# Redesigning a three-helix minibinder against a class II aldolase/adducin family protein

The target was a bacterial class II aldolase/adducin family protein, or possibly one domain of it. Everything here is computed: the structures are models, and each verdict is a predicted ranking, not a measured affinity.

Target sequence: MIQDDVLSNLIAMSNHLGDPALDYAILGEGNTSAKRDDETFWVKASGTNLRTLDESGLVEVRFDRLFELLHSSDISDGAVRAGLTEAKVDPASPGHPSTEAVLHAIALSLDGVHYVGHTHPTAINALTCSAAFETAASGRLFPDEIVSCGPASVIVPYTDPGLPLARAVNGLIDAFIERYNEQPKVILMQNHGLIALGATAHEVQAITAMAVKAARVLQGTYAFGGPHPLSPENVRRIHTRPDEQYRRKRI

Starting minibinder sequence: DDDDDDDISLESFREFARSGMGAIEGMTPEEREKLLEALKKALEEFEKRKDDKNSPEGYRYEQLIMYLIAYIFFLKRSSSSKKKRRKR

Structure prediction before any mutation:
């Protein structure tokens, strides 16, 4: 509710995700966002750095304008840039919204999602850039992965950046919700990176950490003959256990 | 002719998803309905193969199923997710 708490949490989350010791992002990589209310959200400005992000590196943007852009017939780079600028709540504010702001609008529009972290962790991209990506990413490897990251990830094939990618992500989120009857926590984009969706900034951090750990475990399984995922039945059993649902709510 | 006709190229689905999820121009209502019917039929078949206990690779069909569901929703266009998805 209080505006300062949302911005403080978003800044702290961003600085955490940008910690070089975590190896999630370098240079200007990555972008983050937090829902302000049903009409607007904060998103990282282009040309800023997650590690050093402060309030001046955040831009308030409108959901309605970004959804208009998502559905626009004109996908040219110029039209997209203009649409991003027009989405700013305050046109005089400094900074240009992240070029990926439409992805954040899609994610934050989901019920219960209030914070979003998009990063390029080395361990994740070892997977997303691999020939085995879609097969290897389709399973869940251990119970705590399910607890933190849900029963499955949204897996997005390589798609041209900008509106084509945003539309592919949007459609695959719809498919996920239809199949699992819940919001996704993890989106893996081929040759690109990770989007973590959370109710709190801490949840986004926890989801990112677990997804990275799972990618590292997955990579290690190839020294032992490759991954042996939990069966779909075991994934459902773990995901629906009362004690695991209680733990998940306290993240 | 010993090829496993159960396999569908993931690369073909990647191209299909990329090119199909954003474009329906030039498709008549009849063509769209035929494609929708074929996708629903494929979805039913892959659900059966995913659940087949004799197939150690059943989990691989999950992503193919997700692509099919996404494409079906795209072809419907007027269908919105009514489940846990919210818009203002």

The target site mixes greasy and charged surface. L70, I106, P157, L172, A175, F176, P229 and P232 offer nonpolar contact, while E134, D174 and E178 carry negative charge and R167 and R179 positive charge. In the starting model, binder helix 3 supplied most of the contacts, with help from helix 1, helix 2 and the arginine-rich tail. Each design below changed the parent, meaning the best design so far.

## K84A

K84 sat in the binder's C-terminal loop, where it only grazed target I177. The mutation replaced a long, charged side chain with a small, neutral one.

K84A was predicted to leave the binder's hold on the target about as it was, so the parent stayed. A84 had no steady contact with the target. Little was lost, probably because K84 had contributed little.

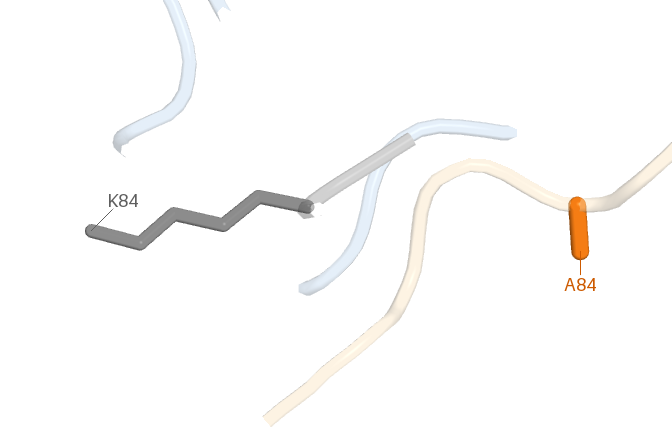
K84A, with the old side chain gray and the new one orange; target residues would be blue, but none is close enough to be drawn. Here and below, any dashes link polar atoms that lie close in one sampled model; the text counts only contacts that most of the models share.

## R14Y, M66D and K83H

In the parent, R14 on helix 1 formed a salt bridge with target E134. M66 on helix 3 lay against A175, F176 and R179, and K83 in the tail loop touched nothing steadily.

Under this triple variant, interaction with the target was predicted to be strongly disfavoured, and the parent stayed. The model gave no trustworthy placement, so new contacts cannot be read. One likely factor is M66D, which put a charged group where a nonpolar one had met A175 and F176, but the three mutations were not separated.

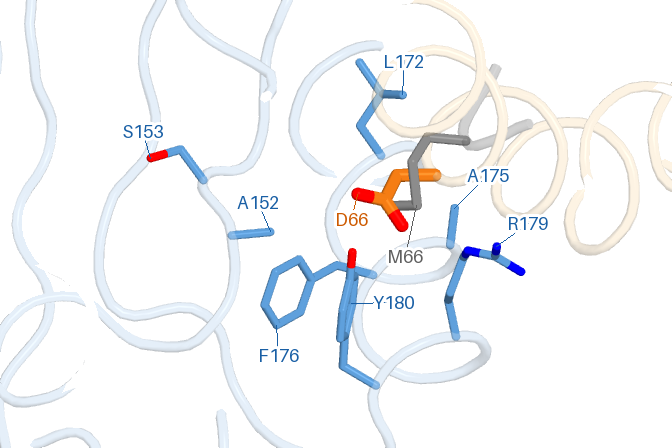
M66D laid onto the earlier design's pose, with target residues A152, S153, L172, A175, F176, R179 and Y180.

## G58R

G58, near the start of helix 3, had no side chain to offer and no steady contact with the target.

On this prediction, G58R would make binding stronger, and it became part of the parent. R58 lay along target P232 and formed a salt bridge with E233. Neighbouring Y59 also shifted, gaining contacts with S138 and G139 and a hydrogen bond to the backbone of L230, while leaving T135. Opposite charges meeting at E233 plausibly helped.

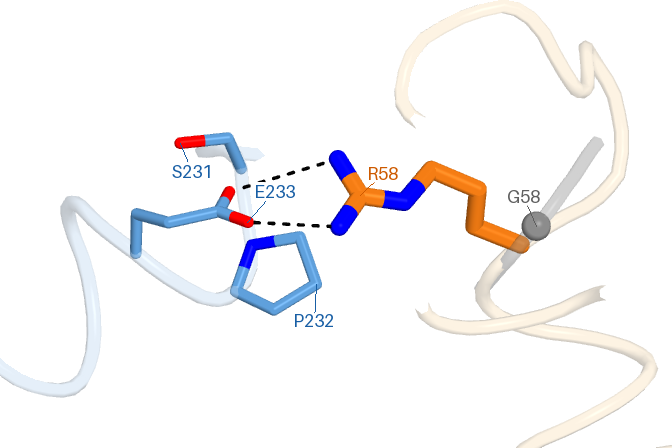
G58R, with target residues S231, P232 and E233.

## R14Q

R14 still had its salt bridge with target E134 and also touched P157. Glutamine is shorter and uncharged, but still polar.

R14Q was predicted to leave the binder's hold tighter than the parent's, and it was carried forward. Q14 kept the P157 contact but lost the salt bridge. Nearby, L10 reached P157, while F13 and A17 reached A168. These added nonpolar contacts may have outweighed the lost charge pair.

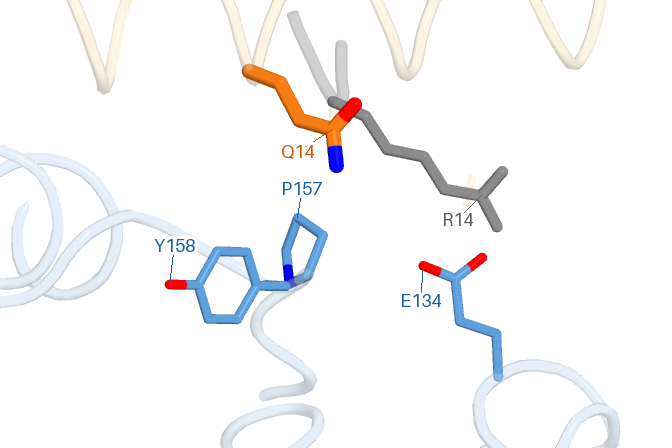
R14Q, with target residues E134, P157 and Y158.

## I65R and M66F

These neighbours on helix 3 both faced target R179, and M66 also covered A175 and F176. One mutation added a positive charge; the other exchanged a flexible nonpolar chain for a rigid aromatic ring.

Under this variant, interaction with the target was predicted to be strongly disfavoured, and the parent stayed. No reliable pose emerged. Repulsion between R65 and target R179 is a plausible cause, though the share due to M66F remains unknown.

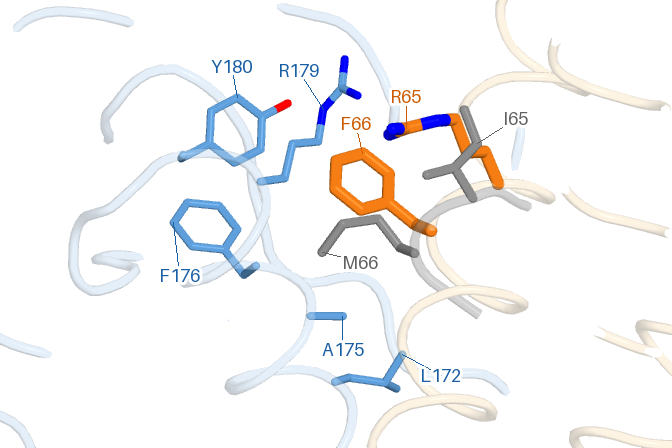
I65R and M66F, with target residues L172, A175, F176, R179 and Y180.

## E62D

E62, on helix 3, paired with target R179 through a salt bridge and hydrogen-bonded to Y180. Aspartate keeps the negative charge on a shorter side chain.

On this prediction, E62D would make binding weaker, and the parent stayed. D62 kept the salt bridge but lost the hydrogen bond to Y180, and A17 lost its contact with A168. The shorter reach may have suited this spot less well.

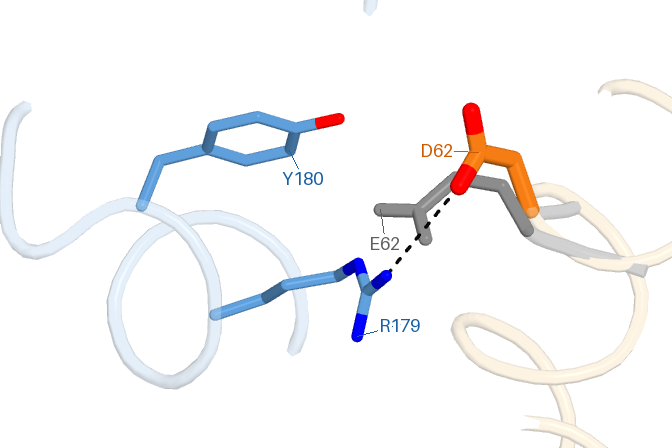
E62D, with target residues R179 and Y180.

## R60Q

R60, on helix 3, made only marginal contact with target E134 and T135. Glutamine removed its positive charge.

R60Q was predicted to leave the binder's hold far looser than the parent's, and it was set aside. The modelled placement was not dependable. Losing a positive charge near acidic E134 could have contributed, but such slight contacts do not explain so large a drop.

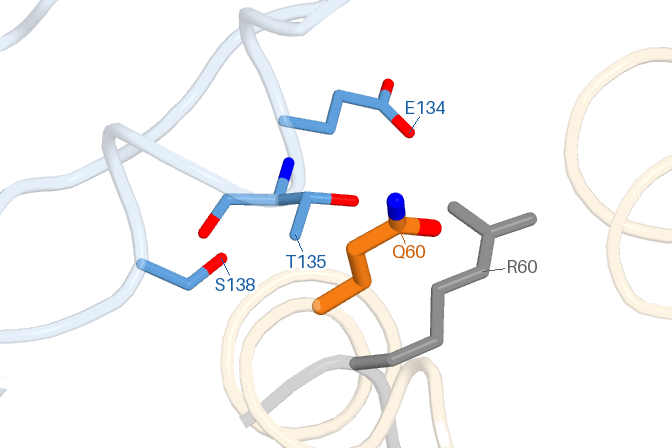
R60Q laid onto the earlier design's pose, with target residues E134, T135 and S138.

## F73L and R85V

F73, near the end of helix 3, rested against target D174 and E178. R85, in the tail, had no steady contact in this parent.

Under this pair, interaction with the target was predicted to be favoured, and both mutations were carried forward. L73 kept both contacts, and V85 made none. The visible gain was at binder R88, which now met F67 and I106 and used its backbone to hydrogen-bond to H71, although A70 lost G171. The smaller side chains may have let the tail settle differently, but neither mutation can claim the credit.

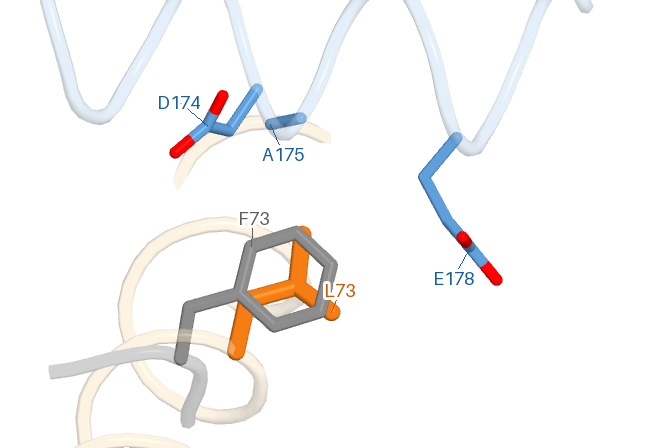
F73L, with target residues D174, A175 and E178.

## Y59W, E62F and R88D

In the parent, Y59 touched target S138, G139, P229 and P232 and hydrogen-bonded to the backbone of L230. E62 held R179 and Y180. R88 reached F67, I106 and L110, paired with D174, and hydrogen-bonded to H71 and N170.

On this prediction, the triple variant would make binding weaker, and the parent stayed. W59 kept broad contact and gained T135, but lost the hydrogen bond. F62 met P232 instead of pairing with R179, and D88 made no steady contact. Two lost charge pairs offer a plausible reason, without isolating any one mutation.

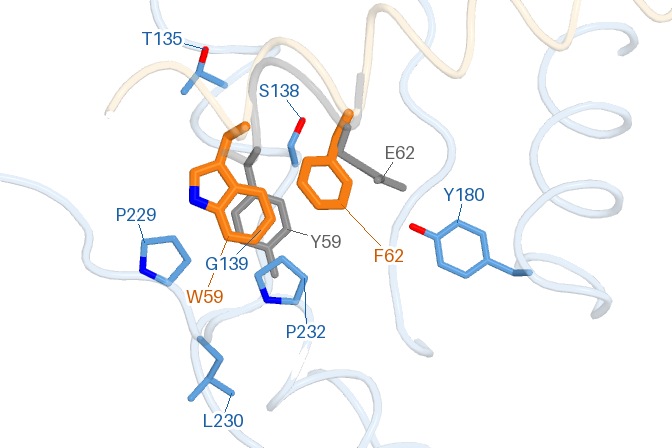
Y59W and E62F, with target residues T135, S138, G139, Y180, P229, L230 and P232.

## Q63V and M66N

Q63, on helix 3, rested on target I155 and hydrogen-bonded to its backbone. M66 covered A175, F176 and R179.

This pair was predicted to leave the binder's hold looser than the parent's, and it was not kept. V63 touched E134, S138 and I155 but could no longer make the side-chain hydrogen bond. N66 bonded to the backbone of L172 but kept only A175 from the old contacts. E47 and E62 also lost interactions. Swapping a polar group for a nonpolar one, and the reverse next door, may have mismatched both spots.

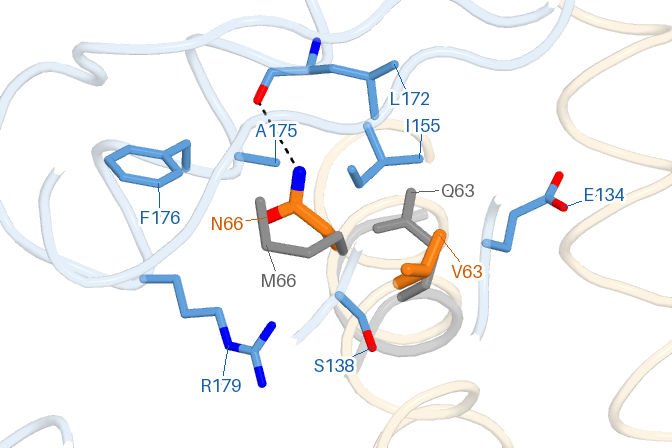
Q63V and M66N, with target residues E134, S138, I155, L172, A175, F176 and R179.

## E47P, Y59F and Q63S

E47, on helix 2, formed a salt bridge with target R179. Y59 still had its contacts around S138 and P229 and its hydrogen bond to L230, and Q63 still held I155.

Under this triple variant, interaction with the target was predicted to be strongly disfavoured, and the parent stayed. The pose was too uncertain to interpret. E47P removed a charge partner of R179 and placed a helix-disrupting proline in helix 2, a likely but unproven cause.

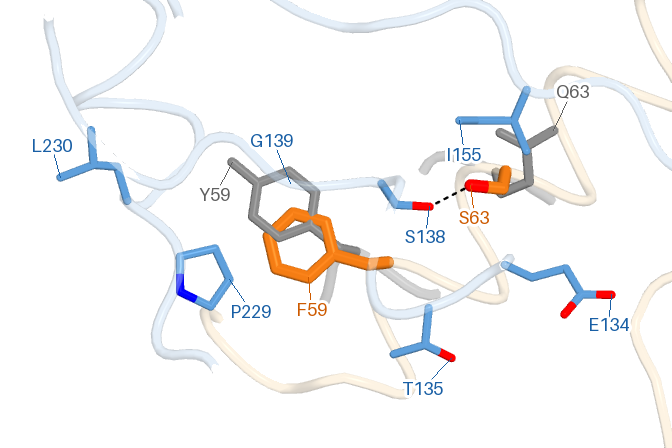
Y59F and Q63S, with target residues E134, T135, S138, G139, I155, P229 and L230.

## K50R, Y67I and I69R

K50, on helix 2, sat near like-charged target R179 and touched P232. Y67 hydrogen-bonded to E134 and lay against P157 and L172, while I69 met A175, E178 and R179.

On this prediction, the triple variant would make binding much weaker, and the parent stayed. Again, no placement could be trusted. I67 could not replace the tyrosine's hydrogen bond, and R69 brought positive charge towards R179; either may have hurt.

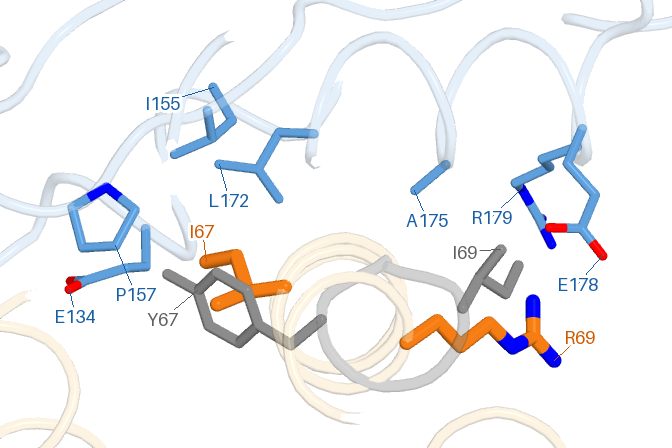
Y67I and I69R, with target residues E134, I155, P157, L172, A175, E178 and R179.

## F16M, Y59F and S81A

F16, on helix 1, and S81, in the tail, had no steady target contact. Y59 still carried its contacts and its hydrogen bond to the backbone of L230.

This triple was predicted to leave the binder's hold tighter than the parent's, and all three mutations were carried forward. F59 kept S138, G139 and P229 and regained T135, without the hydrogen bond. M16 only skimmed R167, but the backbones of A17 and R18 now bonded to that residue. R58 lost its salt bridge with E233, and E62 its bond to Y180. A nonpolar ring appears to suit position 59, though the gain belongs to the set.

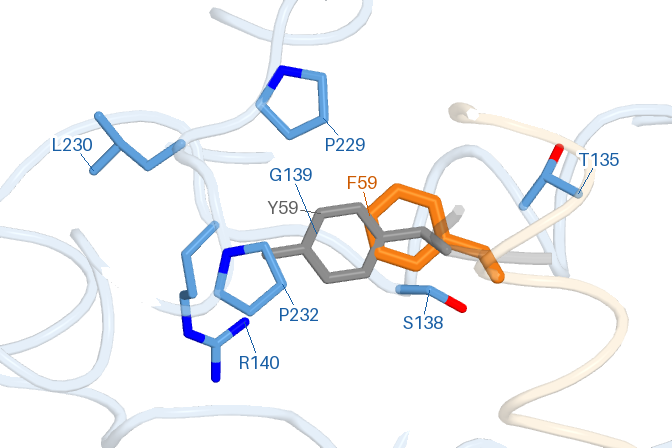
Y59F, with target residues T135, S138, G139, R140, P229, L230 and P232.

## R60K and S79K

R60 still only skimmed target E134 and T135, and S79, late in helix 3, touched nothing steadily.

Under this pair, interaction with the target was predicted to be disfavoured, and the parent stayed. The binder shifted, and F13 lost P157, A168 and L172. K60 only grazed T135, and K79 made no steady contact. Since lysine preserves the charge at position 60, charge loss there cannot be the reason; the loss of F13's nonpolar contacts may be.

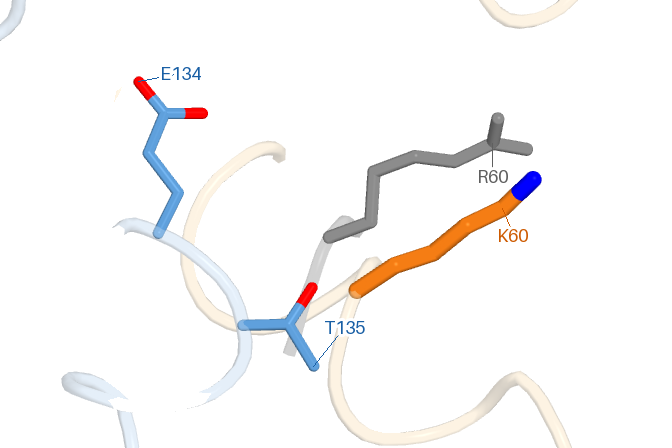
R60K, with target residues E134 and T135.

## F59S and R86Y

F59 now covered target T135, S138, G139 and P229. R86, in the tail, had no steady contact.

On this prediction, the pair would make binding weaker, and the parent stayed. S59 scarcely reached T135 and S138, and Y86 only brushed F67. Q14 gained a hydrogen bond to E134, but F13 again lost its three contacts. Replacing an aromatic ring with a small polar group probably cost nonpolar contact.

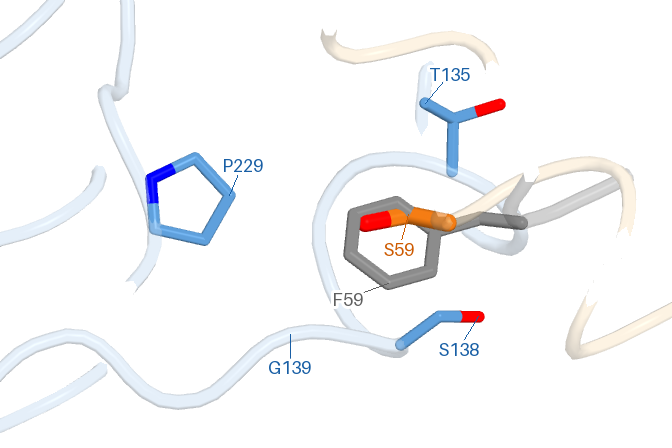
F59S, with target residues T135, S138, G139 and P229.

## M21Y and L64Y

M21, in the loop after helix 1, and L64, on helix 3, both lacked steady target contact.

The pair was predicted to leave the binder's hold about as it was, so the parent stayed. Y21 now lay against H71, while Y64 remained without contact and R77 lost its contact with D174. The new aromatic contact may simply have been offset elsewhere.

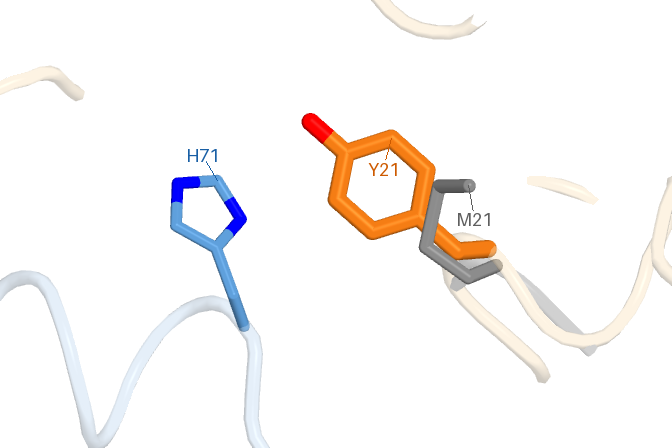
M21Y, with target residue H71.

## The final design

The best design was therefore the parent carrying G58R, R14Q, F73L, R85V, F16M, Y59F and S81A. It was predicted to bind far better than the starting design, with a confidently modelled interface.

Final minibinder sequence: DDDDDDDISLESFQEMARSGMGAIEGMTPEEREKLLEALKKALEEFEKRKDDKNSPERFRYEQLIMYLIAYILFLKRSSSAKKKVRKR

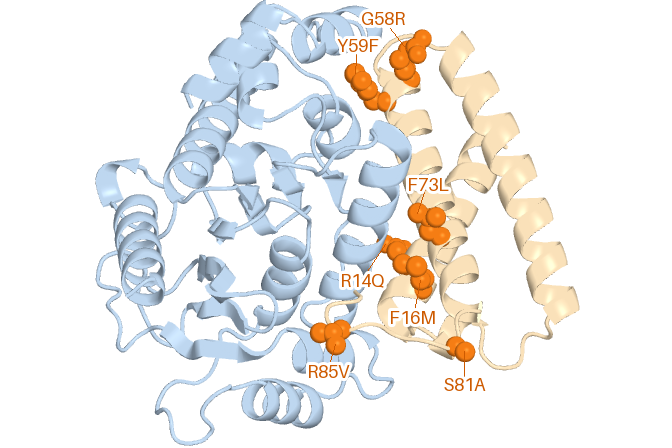
The whole final complex, with the target pale blue, the binder pale orange, and side chains that differ from the start shown as orange spheres.

## What this target wants from a binder

The predictions favor a helix 3 whose side chains match the target patch by patch. Position 59 favors an aromatic ring against T135, S138, G139 and P229: phenylalanine appeared in the best design, while serine and tryptophan appeared in weaker combinations. Position 66 favors methionine over aspartate, phenylalanine or asparagine, although each was tested alongside other changes. Q63 and Y67 pair polar bonds with nonpolar contact and are best kept.

Around target R179, the predictions favor glutamate at 62, with E47 as a second acidic partner, and nonpolar residues at 65 and 69. Added positive charge there looks risky. On helix 1, they favor glutamine at 14, with L10, F13 and A17 free to meet P157 and A168. In the tail, R88 is worth keeping for D174 and N170.

Two cautions remain. R60 looks worth keeping, though its contacts do not show why. Arginine at 58 was favored on its own, yet its salt bridge with E233 was absent from the final model, so that bond may not be essential.